Client: The target is a DUF934 domain-containing protein from Alphaproteobacteria: MLIKDGAVAEDPFAELADDAADPGGAIIVSFQRFLKNAEALVARGAPVGVCLETADSPEALGANVHKLALIVLHIPHFKDGRAFSWARMLRTRLGFKGELRVSGHVLRDQIAFYGRVGVNAFALSQNLSLGDFNAALKEFTDVYQPSVDGRETINELRAER

The starting minibinder is: GSSSSADDDTREELEERYEGLYDAMMWLQKDMREGDADEDDIDIVKDLRRFMDRLQRRIDEMQ

The predicted pose of the binder on its target:
């Protein structure tokens, strides 16, 4: 199930095995296939996405990052937190504006924090429902709500004080 | 109270939730130390710590 920008969405992207011919349309290629074929892939005239494993630093995409419609951060284990750093780097230092998706082993409590670092799409496993996703966001929102008197907010917890 | 809707997680589930957030925080902090951290980076880490502290308190209450 794909949740994009807070709503269930159909996924227009087809995952392409490393040895499969380009079928046209929106495709997702592995990081290795992208590095070997970047010029052809970015010039193909249809959307291209790249799937990074947690060992794949997005810095290696270089200027091509701006030519991608989608970056998927695949999470092999919930204890591997590298994707949080990659997402932050993509949105800040690399300036990526496209769809930033996480897939794989994502725990309920991580959903809101992936959102904080710039993830806007979630390819949820069969173990997480839309209800679980909404509950996770509500739990996060309750942490950030001001007190009844409005004394403490997210902005007040920032270093600007 | 036993009728509260919020506290059905097992100790093991709370520990897994904590561990996932801990590693995420460690990677974000590492990136911040190796590069320039901004105010949003600091706020994200602070919010992770607050959430983890809440999970740790719930874990401790199950001892």
């Amino acid at each position: 199930m794909l949740i994009k920008d807070g709503a269930v969405a159909e996924d227009p992207f087809a995952e392409l095995a490393d040895d499969a011919a380009d079928p046209g349309g929106a495709i997702i290629v592995s990081f290795q296939r992208f590095l070997k074929n970047a010029e052809a892939l970015v010039a193909r005239g249809a959307p291209v996405g790249v799937c990074l494993e947690t060992a794949d630093s997005p810095e290696a995409l270089g200027a091509n990052v701006h030519k991608l419609a989608l970056i998927v951060l695949h999470i092999p284990h919930f204890k591997d937190g590298r994707a949080f750093s990659w997402a932050r780097m993509l949105r800040t230092r690399l300036g990526f504006k496209g769809e930033l998706r996480v897939s794989g082993h994502v725990l309920r409590d991580q959903i809101a924090f992936y959102g904080r670092v710039g993830v806007n799409a979630f390819a949820l496993s069969q173990n997480l429902s839309l209800g679980d996703f909404n509950a996770a966001l509500k739990e996060f929102t309750d942490v950030y709500q001001p007190s009844v008197d409005g004394r403490e907010t997210i902005n007040e917890l920032r270093a600007e004080r | 109270g036993s009728s509260s809707s919020a506290d059905d997680d097992t100790r093991e589930e709370l520990e897994e939730r904590y561990e996932g957030l801990y590693d995420a925080m460690m990677w974000l902090q590492k990136d911040m130390r190796e590069g320039d951290a901004d105010e949003d980076d600091i706020d994200i880490v602070k919010d992770l710590r607050r959430f983890m502290d809440r999970l740790q308190r719930r874990i401790d209450e199950m001892q």

Consultant: All the structures and binding effects here come from computation, not measurement.

Client: Assuming the binder's E16→D variant were built, would it be expected to beat the starting design at binding?

Consultant: Probably not; they are predicted to be even, so the start remains the reference. In the binder's first helix, E16 rests against target F78. The shorter aspartate keeps that contact and adds a salt bridge to target K79, with no evident benefit.

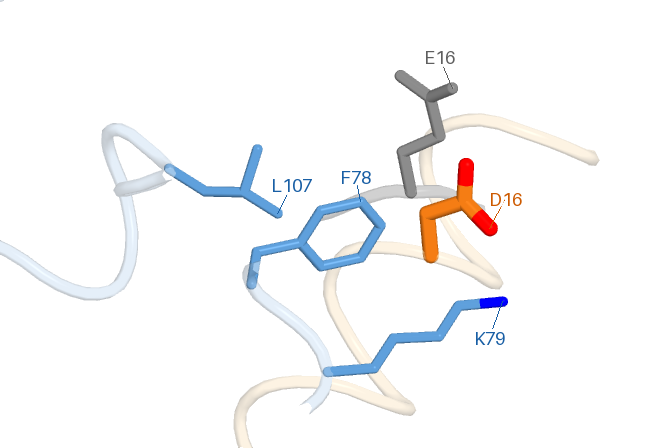
E16→D near target F78, K79 and L107, with the old side chain gray, the new one orange and target residues blue. Dashes in these pictures mark polar contacts in a single prediction; the discussion ignores those that don't recur across predictions.

Client: True or false: relative to the reference, E39→D is predicted to favor binding.

Consultant: False; binding is predicted to be unaffected, and E39 stays. At this position in the binder's second helix, neither acid makes lasting contact with the target.

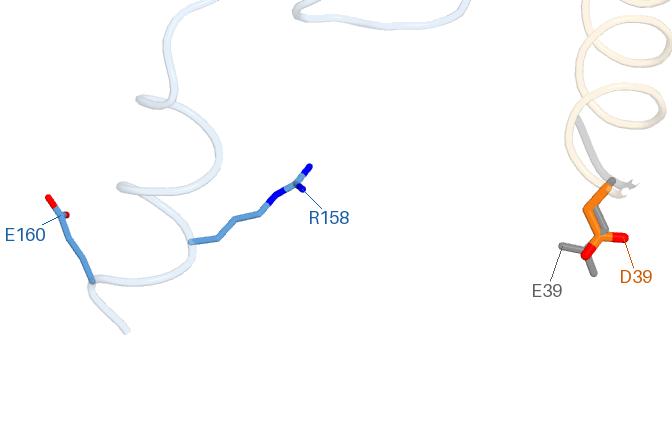
E39→D, shown with target R158 and E160.

Client: Is W27→Y expected to make the binder stickier?

Consultant: No, it is modelled as about equally sticky, so W27 remains. Both rings lie against target R82 from the first helix, suggesting that the smaller one can do the same job.

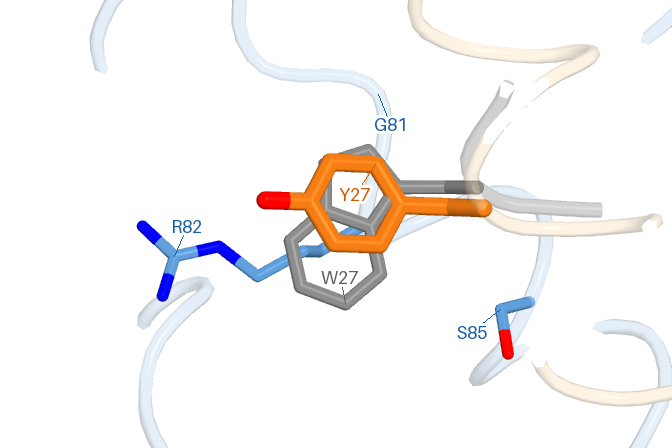
W27→Y beside target G81, R82 and S85.

Client: In which direction does L21→V push predicted binding?

Consultant: Downward, so the reference keeps L21. This first-helix leucine only grazes target Q110 and F113, and valine loses even that. Its shorter reach may be the cost, as may its weaker preference for helices.

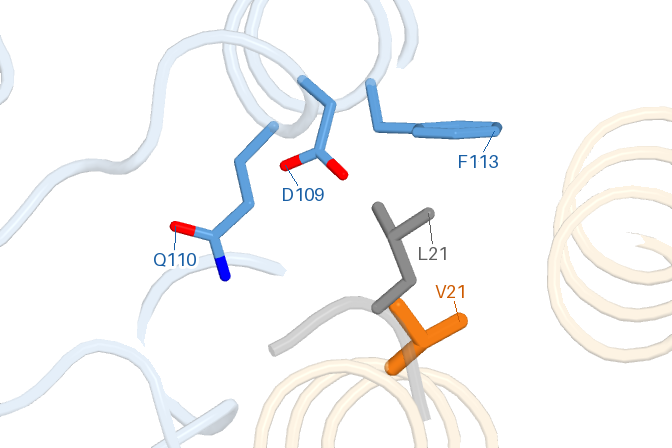
L21→V with target D109, Q110 and F113.

Client: Do L48→E and R54→Y together improve predicted binding?

Consultant: No, the pair is computed to bind worse and is dropped. Both sit in the second helix. Glutamate still touches target F113, but puts a charge where leucine offers a greasy surface. Tyrosine replaces the salt bridge to target E139 with a hydrogen bond and packs against E139 and V143, while binder R58 takes up a bridge to E139. The trial cannot separate the two mutations.

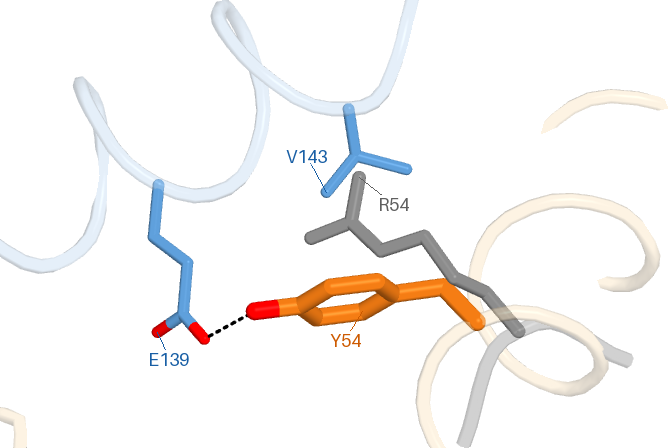
R54→Y beside target E139 and V143.

Client: If the I44→L variant were made, would it be expected to outdo the reference?

Consultant: Yes, it is predicted to bind better and becomes the reference. In the second helix, isoleucine contacts target R116 and V117, whereas leucine contacts F113 and R116. Branching farther from the backbone probably lets it meet the F113 ring more comfortably.

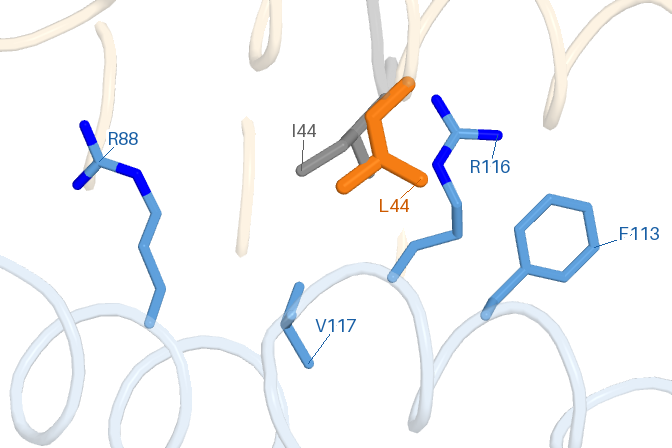
I44→L among target R88, F113, R116 and V117.

Client: True or false: L44→G would favor binding in the model.

Consultant: False; it is predicted to disfavor binding heavily, so L44 stays. Glycine has no side chain to set against target F113 and R116, and no reliable bound arrangement emerges. Lost packing and a floppier helix could both contribute.

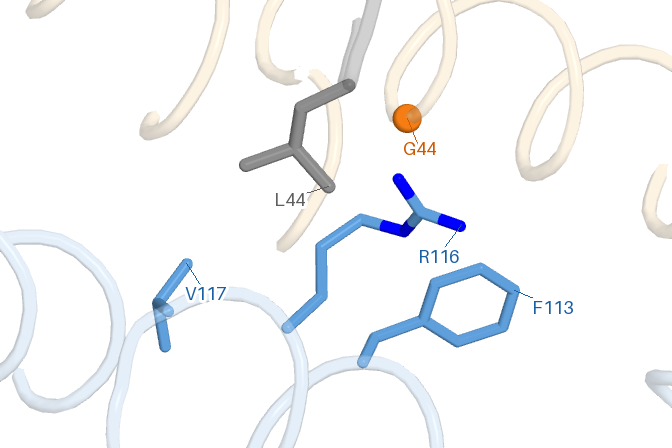
L44→G with target F113, R116 and V117.

Client: Is L48→Y likely to give a stickier binder in the predictions?

Consultant: No, it is predicted to be far less sticky and is discarded. Tyrosine still meets target F113, and binder R54 gains contact with V143. But binder L21 leaves F113, and binder D23 loses its hydrogen bond to the target's G81 backbone. The bulkier ring may be nudging the first helix out of place.

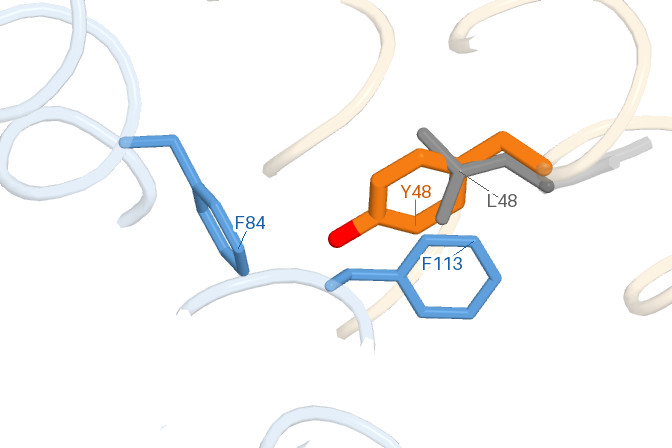
L48→Y near target F84 and F113.

Client: Which way does R50→A move computed binding?

Consultant: Upward, and it joins the reference. The second-helix arginine leans on target Y144, while alanine has no steady contact. Binder E16 gains target K79, but binder R17 and F51 lose packing on D109 and E139, respectively. These contacts don't explain the gain.

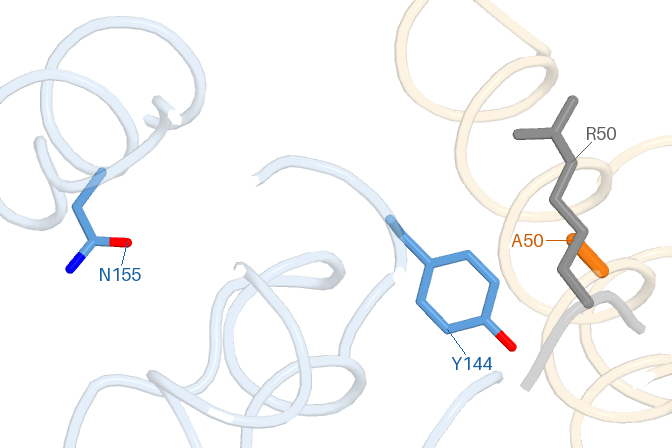
R50→A with target Y144 and N155.

Client: Does D31→Q with D36→A make the design bind better, as modelled?

Consultant: No, predicted binding falls, and neither is kept. First-helix D31 forms salt bridges with target R88 and R93; glutamine instead hydrogen-bonds to S85 and touches M89. In the binder's loop, the mutation at 36 loses a backbone hydrogen bond to R88. Binder M32 also leaves R88, though D38 gains a bridge to it. Removing acids beside target arginines plausibly hurts, but neither mutation is isolated.

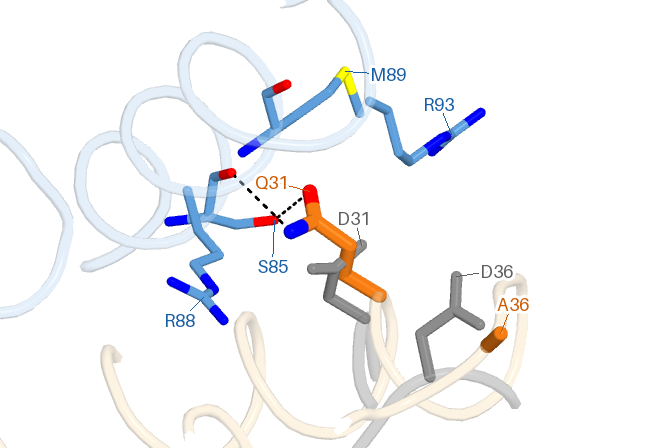
D31→Q and D36→A with target S85, R88, M89 and R93.

Client: Assuming D40→F were built, would it be expected to beat the reference?

Consultant: Probably not; it is predicted to fall short, so D40 stays. This second-helix aspartate only brushes target R116. Phenylalanine packs against it, but binder M32 loses contact with target R88. An acid may suit these arginine-rich surroundings better than a ring.

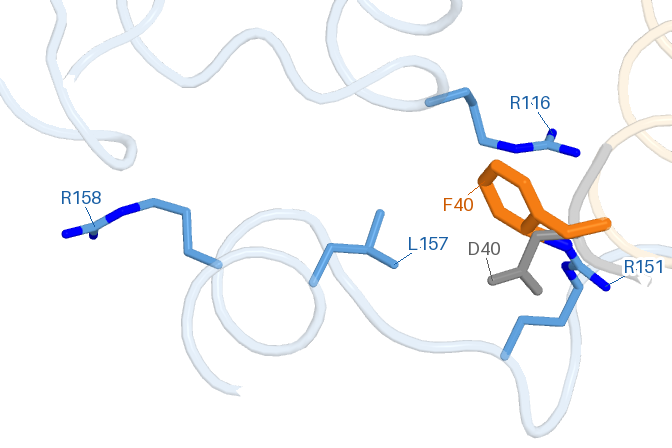
D40→F with target R116, R151, L157 and R158.

Client: True or false: A24→L is computed to favor binding.

Consultant: True, and this variant is the new reference. From the first helix, alanine touches only target F84; leucine also reaches Q110 and Y114, apparently filling spare room. Binder D9 gains a salt bridge to target R108, and the G20 backbone a hydrogen bond to Q110. Binder D23 also moves clear of the like-charged target D80, although some packing on K79 and G81 goes.

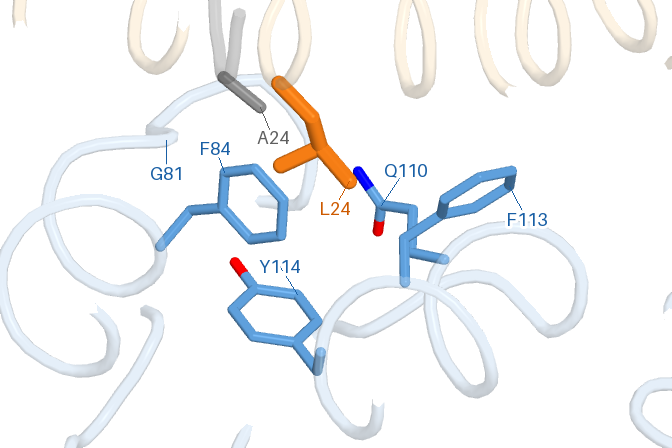
A24→L among target G81, F84, Q110, F113 and Y114.

Client: Should L44→Y make the binder stickier, going by the predictions?

Consultant: No, it is expected to be much less sticky, so leucine remains. Tyrosine adds target F84 and V117 to the existing contacts and hydrogen-bonds to the F113 backbone, yet binder F51 loses its hold on F113. With glycine also faring badly, the site seems to want a medium-sized hydrophobic group.

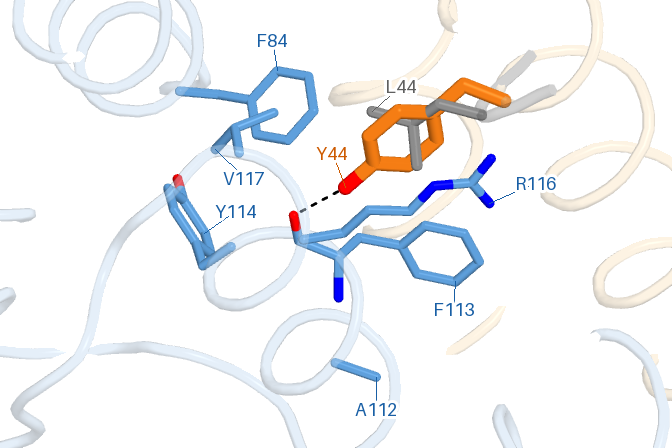
L44→Y among target F84, A112, F113, Y114, R116 and V117.

Client: In which direction does D43→E push modelled binding?

Consultant: Nowhere much, and D43 stays. In the second helix, aspartate just skims target R116. The longer glutamate forms a salt bridge with target R151 but also approaches D149, so attraction and repulsion may cancel.

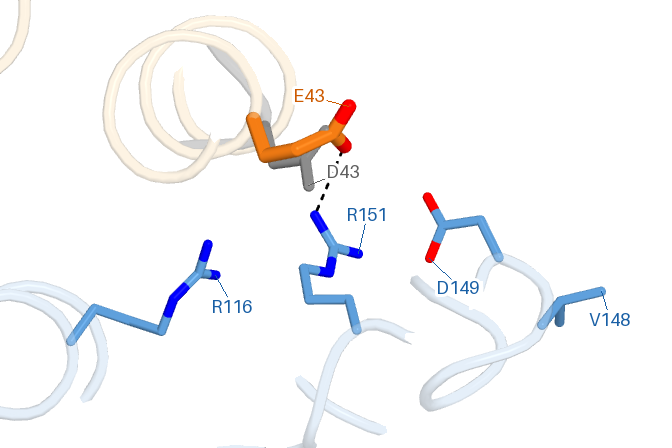
D43→E with target R116, V148, D149 and R151.

Client: Does L24→W improve predicted binding?

Consultant: No, it is computed to bind far worse, and L24 is retained. Tryptophan keeps leucine's partners and adds target F113, but binder L21 loses F113. The hydrogen bonds from binder G20 to Q110 and from binder D23 to G81 vanish too. The space that accepts leucine is probably too tight for tryptophan.

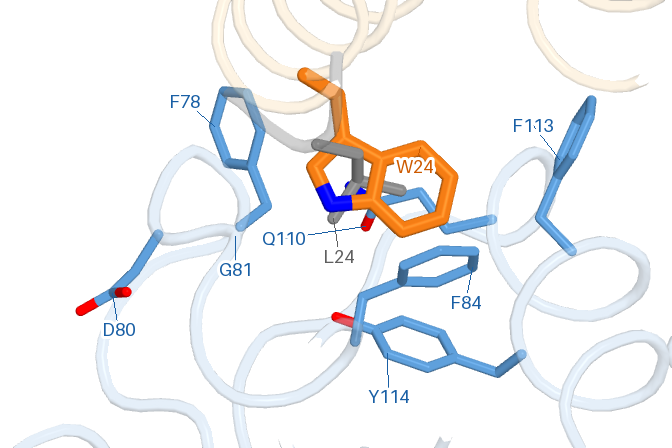
L24→W with target F78, D80, G81, F84, Q110, F113 and Y114.

Client: If G20→Q were made, would it be expected to bind better than the reference?

Consultant: No, it is predicted to fall far short, so G20 stays. This first-helix glycine hydrogen-bonds through its backbone to target Q110. Glutamine presses on target F78 and L107 instead, and the binder shifts. Despite new contacts elsewhere, binder D9, E16 and R17 lose interactions with R108, F78 and D109, respectively. Glycine seems to let the helix approach closely.

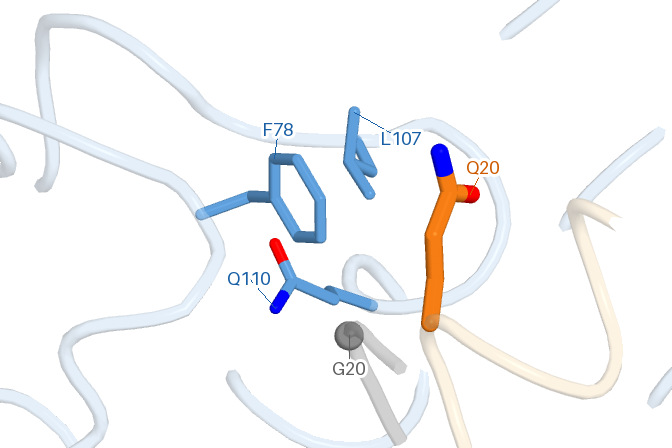
G20→Q near target F78, L107 and Q110.

Client: True or false: S5→W would favor predicted binding.

Consultant: False; predicted binding is essentially unchanged, and S5 remains. Serine, in the binder's N-terminal loop, scarcely reaches target R108. Tryptophan packs against it and adds a backbone hydrogen bond, but pinning down a probably flexible tail may cost what it gains.

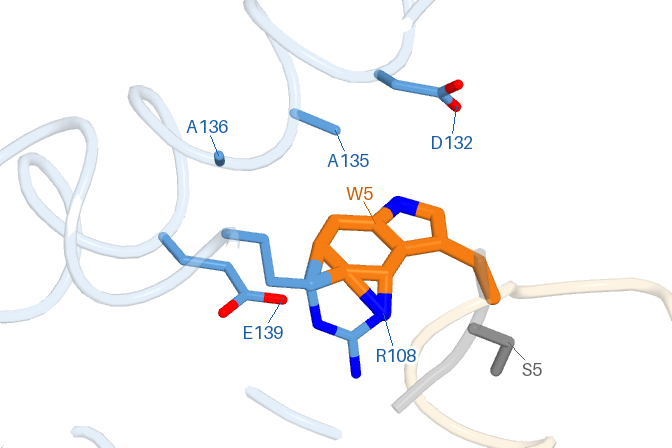
S5→W with target R108, D132, A135, A136 and E139.

Client: Are D23→G and F51→S together expected to make the binder stickier?

Consultant: Yes, predicted stickier, and both enter the reference. In the first helix, glycine gives up aspartate's packing on target K79 and hydrogen bond to G81. In the second, serine keeps target F113 but sheds E139, F140 and Y144. Binder W27 gains target S85 and binder D47 gains F113, while E19 loses its bridge to K79. Smaller side chains may let the helices settle better, though neither mutation can be credited alone.

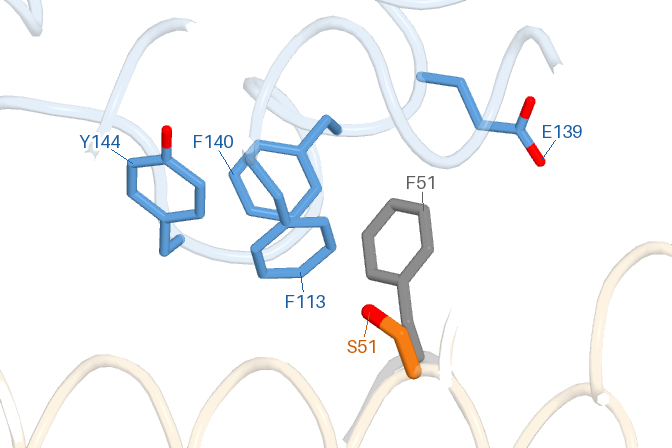
F51→S with target F113, E139, F140 and Y144.

Client: Which way does W27→Q push predicted binding?

Consultant: It stays about level, so W27 is kept. Glutamine lies against the same target residues, G81, R82 and S85, suggesting that this position needs no aromatic ring.

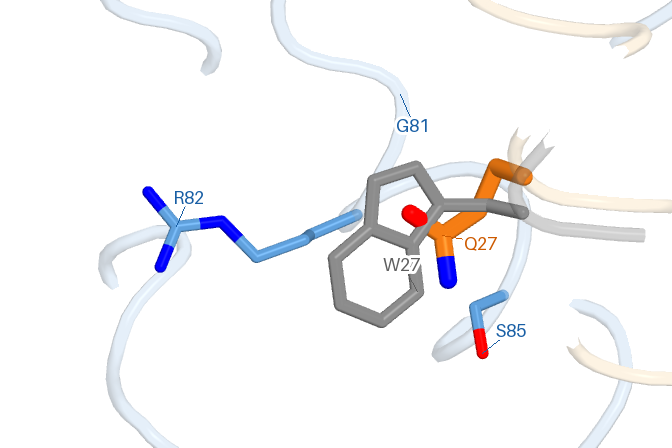
W27→Q beside target G81, R82 and S85.

Client: Which design is best overall?

Consultant: The one carrying D23→G, A24→L, I44→L, R50→A and F51→S. It has a confidently modelled interface and is predicted to bind far better than the start.

Its sequence is: GSSSSADDDTREELEERYEGLYGLMMWLQKDMREGDADEDDIDLVKDLRASMDRLQRRIDEMQ

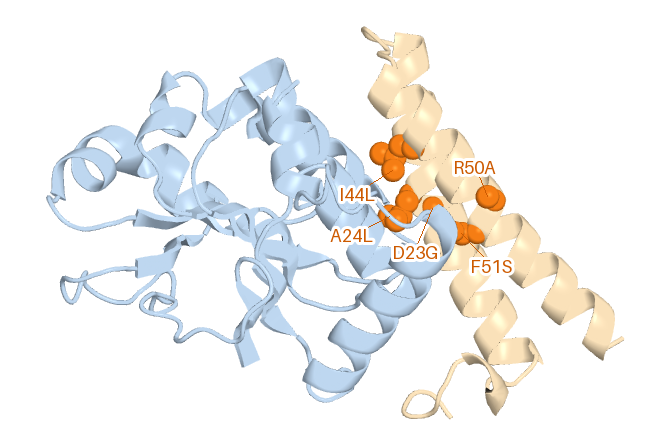
The final complex, with the target pale blue, the binder pale orange and side chains that differ from the start as orange spheres.

Client: What does this target want from a binder?

Consultant: The predictions favor medium-sized hydrophobic side chains against the target's patch of F84, Q110, F113 and Y114 and its neighbor R116. That means leucine at binder positions 21, 24, 44 and 48, with L28 also resting on F84. They favor glycine at 20, where the backbone meets Q110, along with alanine at 50 and the small pair G23 and S51.

Around that core, the model pairs opposite charges: binder D9 with target R108, R17 with D109 and E139, D41 with R88, and D47 with R116. Most of these are not tested individually. Binder position 27 tolerates tryptophan, tyrosine or glutamine, and extra contacts at 5, 16 and 43 bring no predicted gain.

The predictions argue against large rings at binder positions 24, 40, 44 and 48, shrinking 21 or 44, putting glutamine at 20, and removing the acids at 31 and 36 together. A close fit appears to matter more here than touching more of the target.